Fitting a minibinder to a hydrogenase maturation protease

The target was a hydrogenase maturation protease from Propionibacteriales. Its binding site lay mostly on helices and nearby loops, and mixed nonpolar side chains with charged ones. The binder was a helical protein of 79 residues.

Target sequence: MTAAARALVVGIGSPDAGDDAVGLLVAEAVARFGLPDVEVLTHEDPTDLTLLWQGRSRAVVVDAVRSGAPAGTVVTVDALTQPLPGGRSSGTHDFGLASAIALSRALGTLPGRLTVVGVEGVAFAPGDPVSPAVAAAIGRAAAVVREILDKPSHDPAW

Starting binder: MSEEFKEVIREALEVLDESKEEFRERFRSPEFQRAWREARDEEERAFVTLVAWVEANEEAREEHREFLDERREELRRRR

Folding the sequences together gives this model.
């Protein structure tokens, strides 16, 4: 196996807009696991994903969501088998993640497996601290990411 | 989706960093959001996204103008 990461984890978010930081914080927690053959990155703009996940065997994207569920709720979406609606329910604030998926699907460059791990947020104003419920969810979300990466039989046949 | 369409997408991706802020603002526009909701399939969603991307970069807009115009007409006829 090469030292190049075959799997990718990308935390999406902004460090200075409250719960929008959660993807970055979860990615940091995942990086501390020291998982072999996993590259962990953080990016503010989900449109960067179209180039980052090309050629990967699998990718996990962590992002904040605002869907009306209680703050700190962790949800998992298999983005290859479930189309993501535009940015309202998939964890992007402006359709960026859904658009990146649409372009990559059109090019045939989606990773072999693509999972979105969303953390429901409640506070997104500039200067907001991370809310207590979201802060408490960081560890749970990181554990979910680790489970996804540790289980090669995540497809529907298993 | 045509190979020409895929090539335009690849070319737009190559210049992404040059126009990220303008591209981001177009995603927030009422025009983009309406077009996204009205798209009937993944090909139309990819086209709506591509238009926003190409329009954010003046060089890309000029380079691909005829392709975008032709594709808009094709999609209009399908409606």
């Amino acid at each position: 196996m090469t030292a190049a990461a075959r799997a990718l984890v990308v935390g999406i978010g902004s460090p200075d807009a409250g719960d929008d930081a959660v993807g970055l914080l979860v990615a940091e927690a995942v990086a501390r696991f020291g998982l072999p053959d996993v590259e962990v990155l953080t990016h503010e703009d989900p449109t960067d994903l179209t180039l980052l996940w090309q050629g990967r065997s699998r990718a996990v994207v962590v992002d904040a969501v605002r869907s009306g569920a209680p703050a700190g709720t962790v949800v998992t979406v298999d983005a290859l088998t479930q189309p993501l609606p535009g940015g309202r329910s998939s964890g992007t604030h402006d359709f960026g993640l859904a658009s990146a998926i649409a372009l990559s699907r059109a090019l045939g460059t989606l990773p072999g497996r693509l999972t979105v791990v969303g953390v429901e947020g409640v506070a997104f104003a500039p200067g907001d601290p991370v809310s207590p419920a979201v802060a408490a969810a960081i560890g749970r979300a990181a554990a979910v990411v680790r489970e996804i990466l540790d289980k090669p039989s995540h497809d529907p046949a298993w | 989706m045509s190979e020409e369409f895929k090539e335009v997408i690849r070319e737009a991706l190559e210049v992404l960093d040059e126009s990220k802020e303008e591209f981001r603002e177009r995603f927030r526009s009422p025009e983009f959001q309406r077009a996204w909701r009205e798209a009937r399939d993944e090909e139309e969603r990819a086209f709506v996204t591509l238009v926003a991307w190409v329009e954010a970069n003046e060089e890309a807009r000029e380079e691909h103008r005829e392709f975008l115009d032709e594709r808009r007409e094709e999609l209009r006829r399908r409606r």

However believable, the structures and binding effects described here were computed, not measured. Each step made substitutions in the best design so far, the incumbent, and was compared with it.

Step 1, F23Y+T49V, came out ahead in the prediction and became the incumbent. On binder helix 4, V49 kept threonine's contacts with target S99 and L103 while replacing a hydroxyl with a methyl, plausibly a better neighbor for leucine. On helix 2, Y23 gave up phenylalanine's steady contact with target T47. Neither substitution was tested alone.

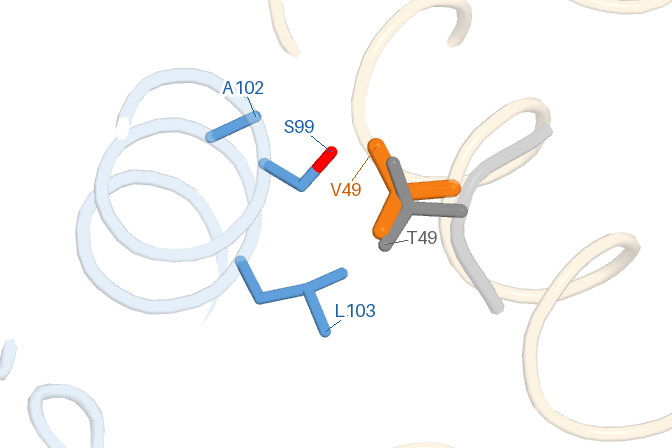
T49V beside target S99, A102 and L103, with the old side chain gray, the new one orange and target residues blue. Each close-up shows one of several predicted models, with close polar atoms joined by dashes; some don't hold up in repeat predictions, and the text doesn't count them.

Step 2, K6R+E11D+E42A, ranked far lower, and the binder could not be placed reliably. On helix 1, K6 had rested against target L107, while E11 had no lasting contact. E42 on helix 4 had formed a salt bridge with target R105. Alanine cannot make that bridge, so it was the likeliest culprit.

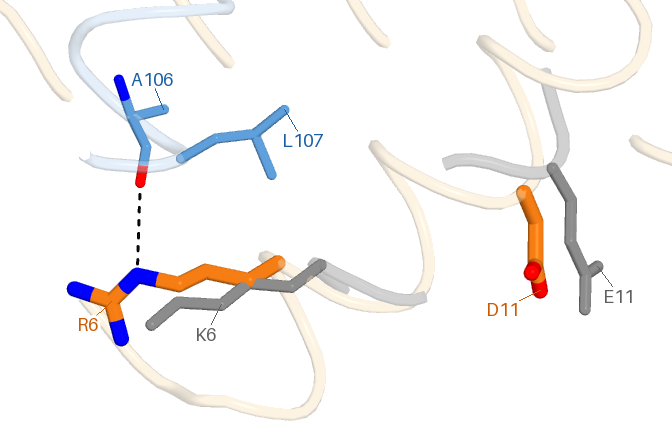
K6R and E11D, shown with target A106 and L107.

Step 3, K20R+W36F+N57H, left the ranking about level and was not kept. R20 on helix 2 formed salt bridges with target D45 and D48, where lysine had bridged only to D48. On helix 3, the smaller F36 held target F95 and A98 but lost A102. Loop position 57 stayed off the interface. Small gains and losses may have cancelled.

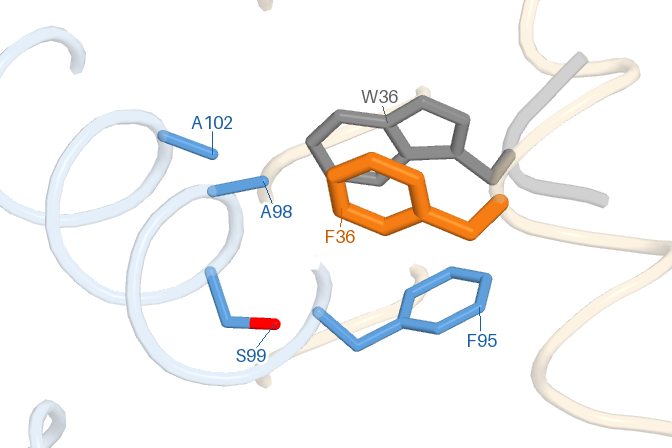
W36F near target F95, A98, S99 and A102.

In step 4, K6R+F27R+E59R was predicted to boost binding and was carried forward. R27 on helix 2 still lay against target F95 and G96, as phenylalanine had, but added a salt bridge to D94 and a hydrogen bond to T47. Arginine's long stem and charged tip seemed suited to this mixed surface. Binder R6 kept target L107 and gained a hydrogen bond to the A106 backbone, while position 59 on helix 5 made no steady contact.

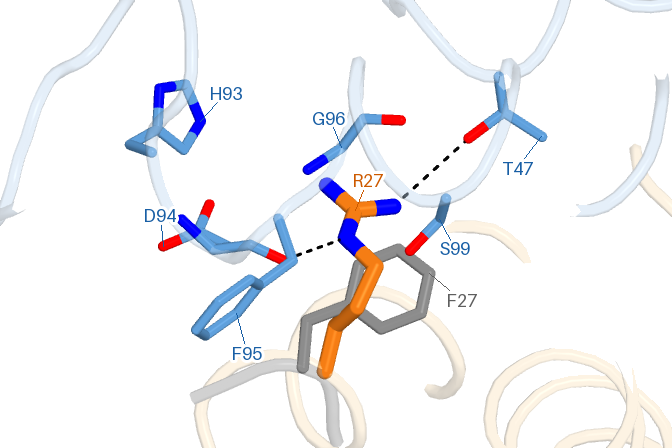
F27R among target T47, D94, F95 and G96.

Step 5, Y23E+F32L+A46S, fell far behind in the prediction, with no dependable binding arrangement. In the incumbent, Y23 had settled against target T47, F32 on helix 3 met F95, and A46 on helix 4 grazed A102, L103 and A106. Losing aromatic rings could have hurt, as could placing glutamate near the target's acidic D45 and D48.

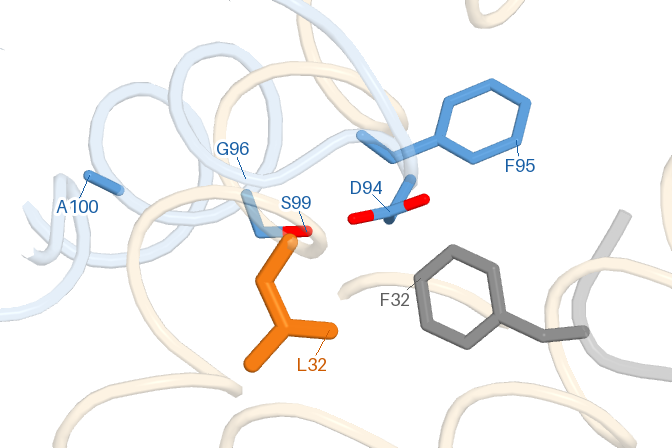
F32L laid onto the earlier design's pose, near target D94, F95 and G96.

With F32L+A46T, step 6 was predicted to bind far more weakly. L32 only brushed target F95, where phenylalanine had packed against it. The bulkier T46 gained no firm contact, and binder W36 and E42 lost their packing with target A102 and R105, respectively. F32L had now appeared in both this setback and the last, suggesting that the ring mattered, though position 46 changed both times too.

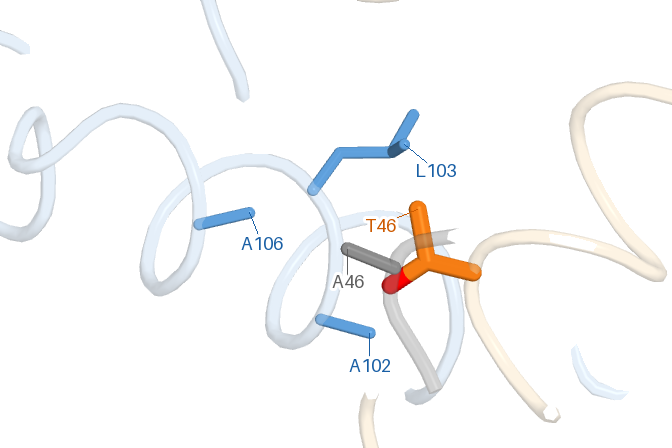
A46T beside target A102, L103 and A106.

Step 7, R28E+V49L+L50V, ranked far lower and yielded no trustworthy pose. R28 on helix 2 had paired with target D94, so reversing its charge may have turned attraction into repulsion. On helix 4, V49 had sat against target S99 and L103, with L50 just reaching L103. Reshaping both could also have spoiled the fit.

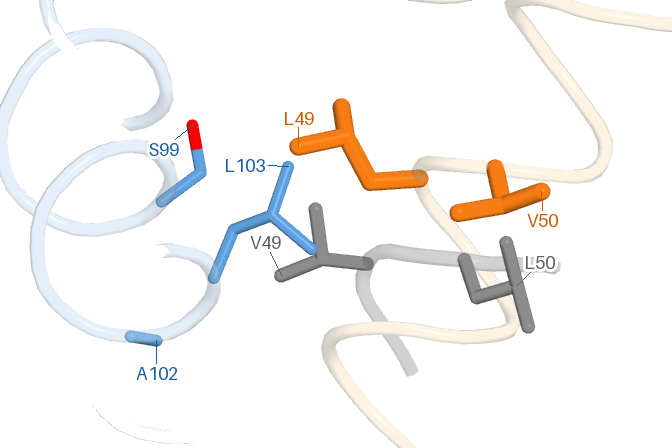
V49L and L50V with target S99, A102 and L103.

In step 8, R6M+R27H was predicted to diminish binding sharply. M6 lost arginine's hydrogen bond to the target A106 backbone and hardly reached L107. H27 stayed against target F95 and G96 and hydrogen bonded to S99, but gave up the links to D94 and T47. Histidine, shorter and mostly uncharged, may have been a poor stand-in for arginine.

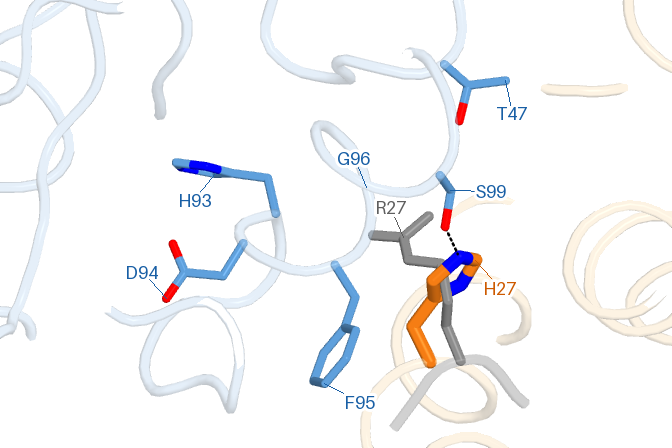
R27H with target T47, D94, F95, G96 and S99.

Step 9, W36F+R45E+W53L, ranked higher and took over as incumbent, in a shifted pose. On binder helix 4, R45 had only skimmed target A102, whereas E45 formed a salt bridge with R88. L53 gave up tryptophan's packing on target T47 and L103, and F36 met H93, D94 and F95 in place of F95, A98 and A102. Binder L13 and E14 reached target L51, while binder R24 lost its bridge to target D45. With so much moving, no single substitution could take the credit.

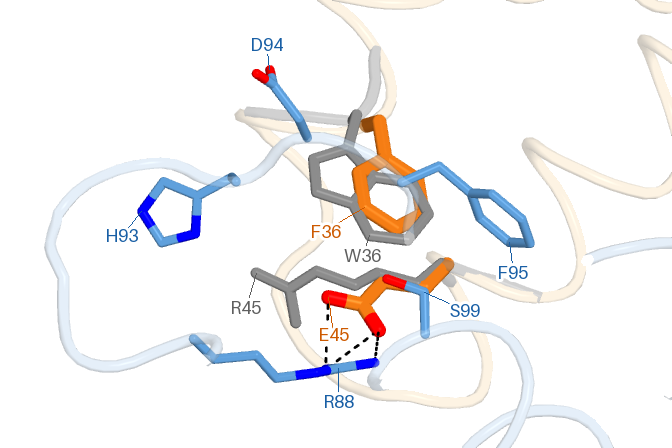
W36F and R45E near target R88, H93, D94 and F95, with the old binder laid onto the new pose.

Step 10, L13I+R24T+L53E, came out far behind in the prediction, which could not settle on a position for the binder. L13 on helix 1 had contacted target L51, R24 on helix 2 had leaned on D45, and L53 had lightly touched T47. A new negative charge near that acidic stretch was one possible cause. Isoleucine and threonine also tend to favor helices less than the residues they replaced.

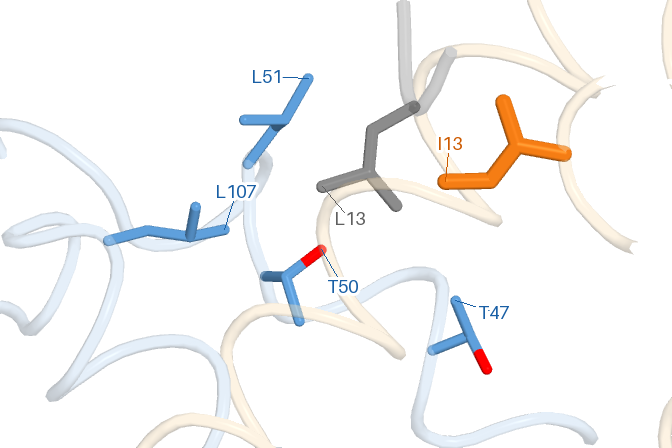
L13I laid onto the earlier design's pose, with target T47, T50, L51 and L107.

Step 11, R24E alone, was predicted to bind more tightly and was kept. The local contact did not explain this, since E24 put a negative charge close to target D45. However, the pose shifted again. Binder R27 gained a salt bridge and a backbone hydrogen bond with target D94, while the contacts with target L51 disappeared. The benefit may have come from this repositioning.

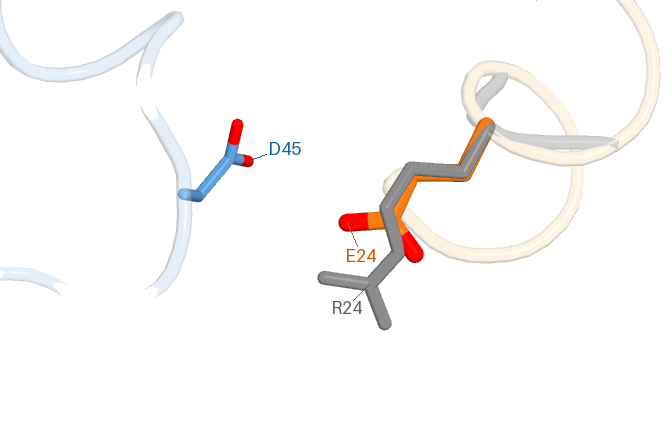
R24E beside target D45, with the old binder laid onto the new pose.

With E4R+K20R+R71K, step 12 ranked higher and became the incumbent. R20 kept lysine's salt bridges to target D45 and D48 and also rested against D45. Positions 4 and 71, on binder helices 1 and 5, stayed clear of the target. The extra contact may have helped, but K20R had also been part of the level result in step 3, so the changed pose or the added positive charge from E4R could have mattered too.

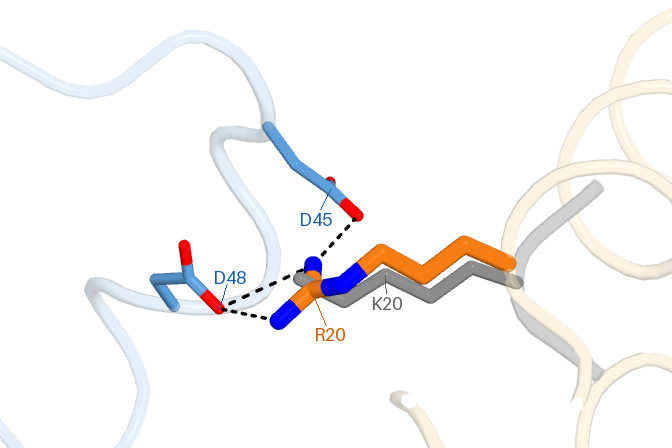
K20R with target D45 and D48.

Step 13, L13N, was predicted to bind more weakly. Leucine had sat against target T50, whereas asparagine only grazed T50 and L103. Along the same binder helix, R6 and R10 lost their packing with target L107, and I9 with L103. A short polar side chain here probably loosened the nonpolar face of helix 1.

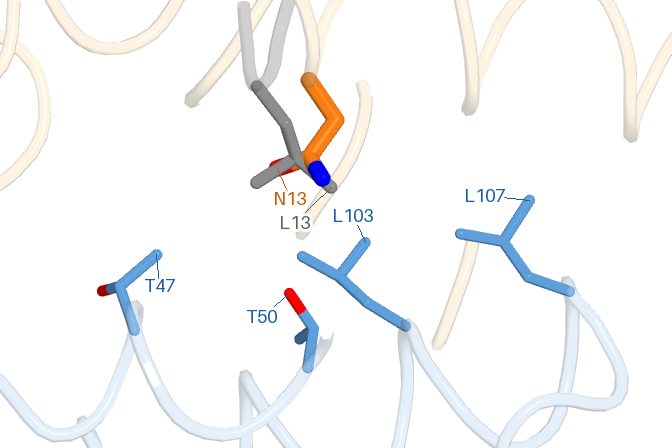
L13N near target T47, T50, L103 and L107.

In step 14, I9E ranked far lower. Isoleucine had met both target L103 and L107, while glutamate, in a shifted pose, touched L107 and T109. Farther away, binder R27 lost its bridge to target D94, and binder F32 and R37 came off target F95. The cost of burying a charge among leucines may have displaced the whole binder.

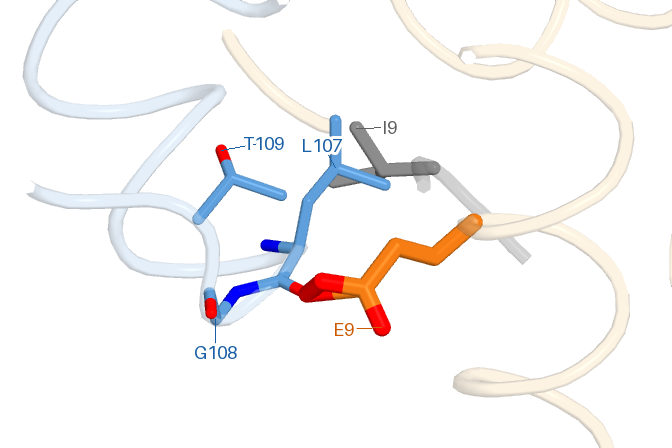
I9E near target L107, G108 and T109, with the old binder laid onto the new pose.

Step 15, Y23R+R37Q, came out behind in the prediction. R23 traded tyrosine's contact with target T47 for a salt bridge to D45. On helix 3, Q37 kept target F95 and added a hydrogen bond to the R88 backbone. But binder R20 lost its bridge to target D45, and binder R27 swung from D94 to D45. The new pairings seem to have come at the expense of more useful ones.

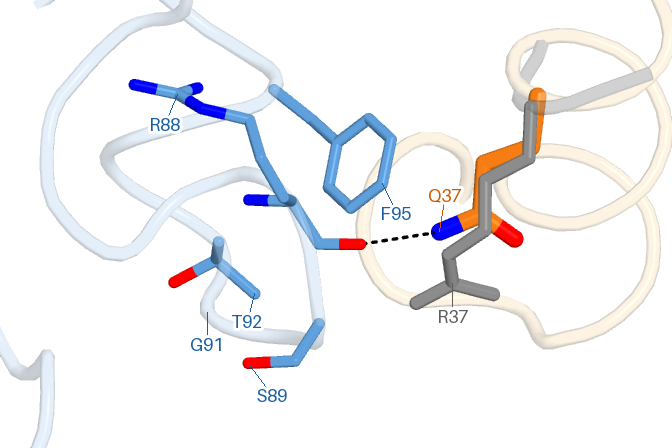
R37Q among target R88, S89, T92 and F95.

For step 16, I9Y+R27H+R37V, the prediction was much weaker binding. Y9 kept target L103 and L107 and added A106, but its bulk may have lifted binder R10 and L13, which lost their contacts. V37 no longer held target F95. As in step 8, H27 exchanged the D94 salt bridge for a hydrogen bond to target S99, again suggesting a poor trade.

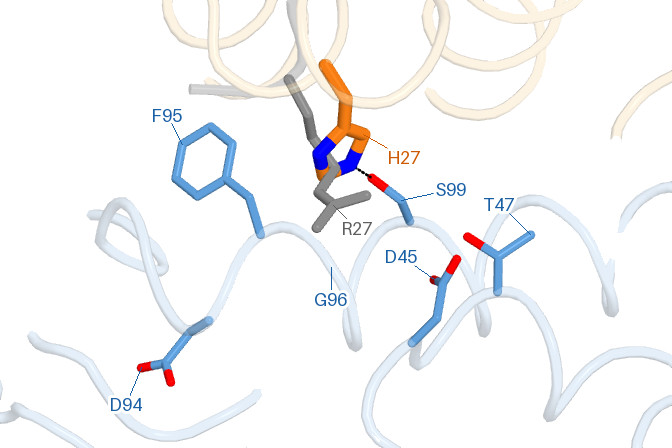
R27H beside target D94, F95, G96 and S99.

Step 17, R20Y+E42W+V49H, ranked far lower and left the binder's placement uncertain. It removed the charges that had paired R20 with target D45 and D48, and E42 with target R105. It also put a larger, polar ring where valine had fitted against target S99 and L103. Any of these could have contributed.

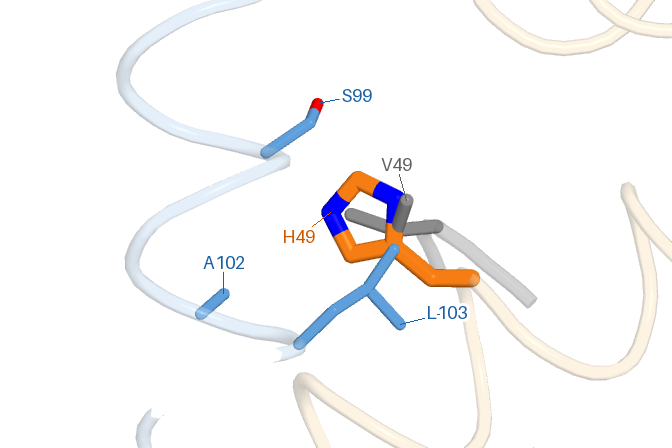
V49H with target S99, A102 and L103.

The best design was the incumbent from step 12. It ranked far higher than the start, had a confidently predicted interface, and carried E4R+K6R+K20R+F23Y+R24E+F27R+W36F+R45E+T49V+W53L+E59R+R71K.

Final binder: MSERFREVIREALEVLDESREEYEERRRSPEFQRAFREARDEEEEAFVVLVALVEANERAREEHREFLDEKREELRRRR

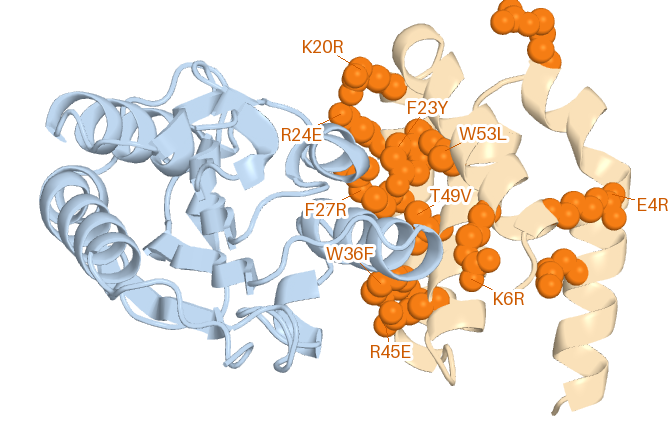
The final complex, with the target pale blue, the binder pale orange and side chains that differ from the start as orange spheres.

Against this target, the predictions favored a nonpolar center edged with matching charges. Binder I9, V49 and L53 covered target L103, with I9 also on L107 and L13 on T50, while binder F32 and F36 set their rings against target F95. The clearest evidence was at positions 9 and 13, where a charged or polar substitution alone lowered the ranking. Around that center, the favored design paired binder R20 with target D45 and D48, R27 with D94, and E42 with R105, and had R6 hydrogen bonding to the target A106 backbone. Glutamate was preferred to arginine at binder position 24 despite the nearby target D45, possibly through its effect on the pose.

The predictions disfavored polar side chains at positions 9 and 13. Less certainly, because these changes came in groups, they also argued against histidine at 27, losing the ring at 23 or 32, enlarging V49, and removing the charges that held the salt bridges at 20 and 42.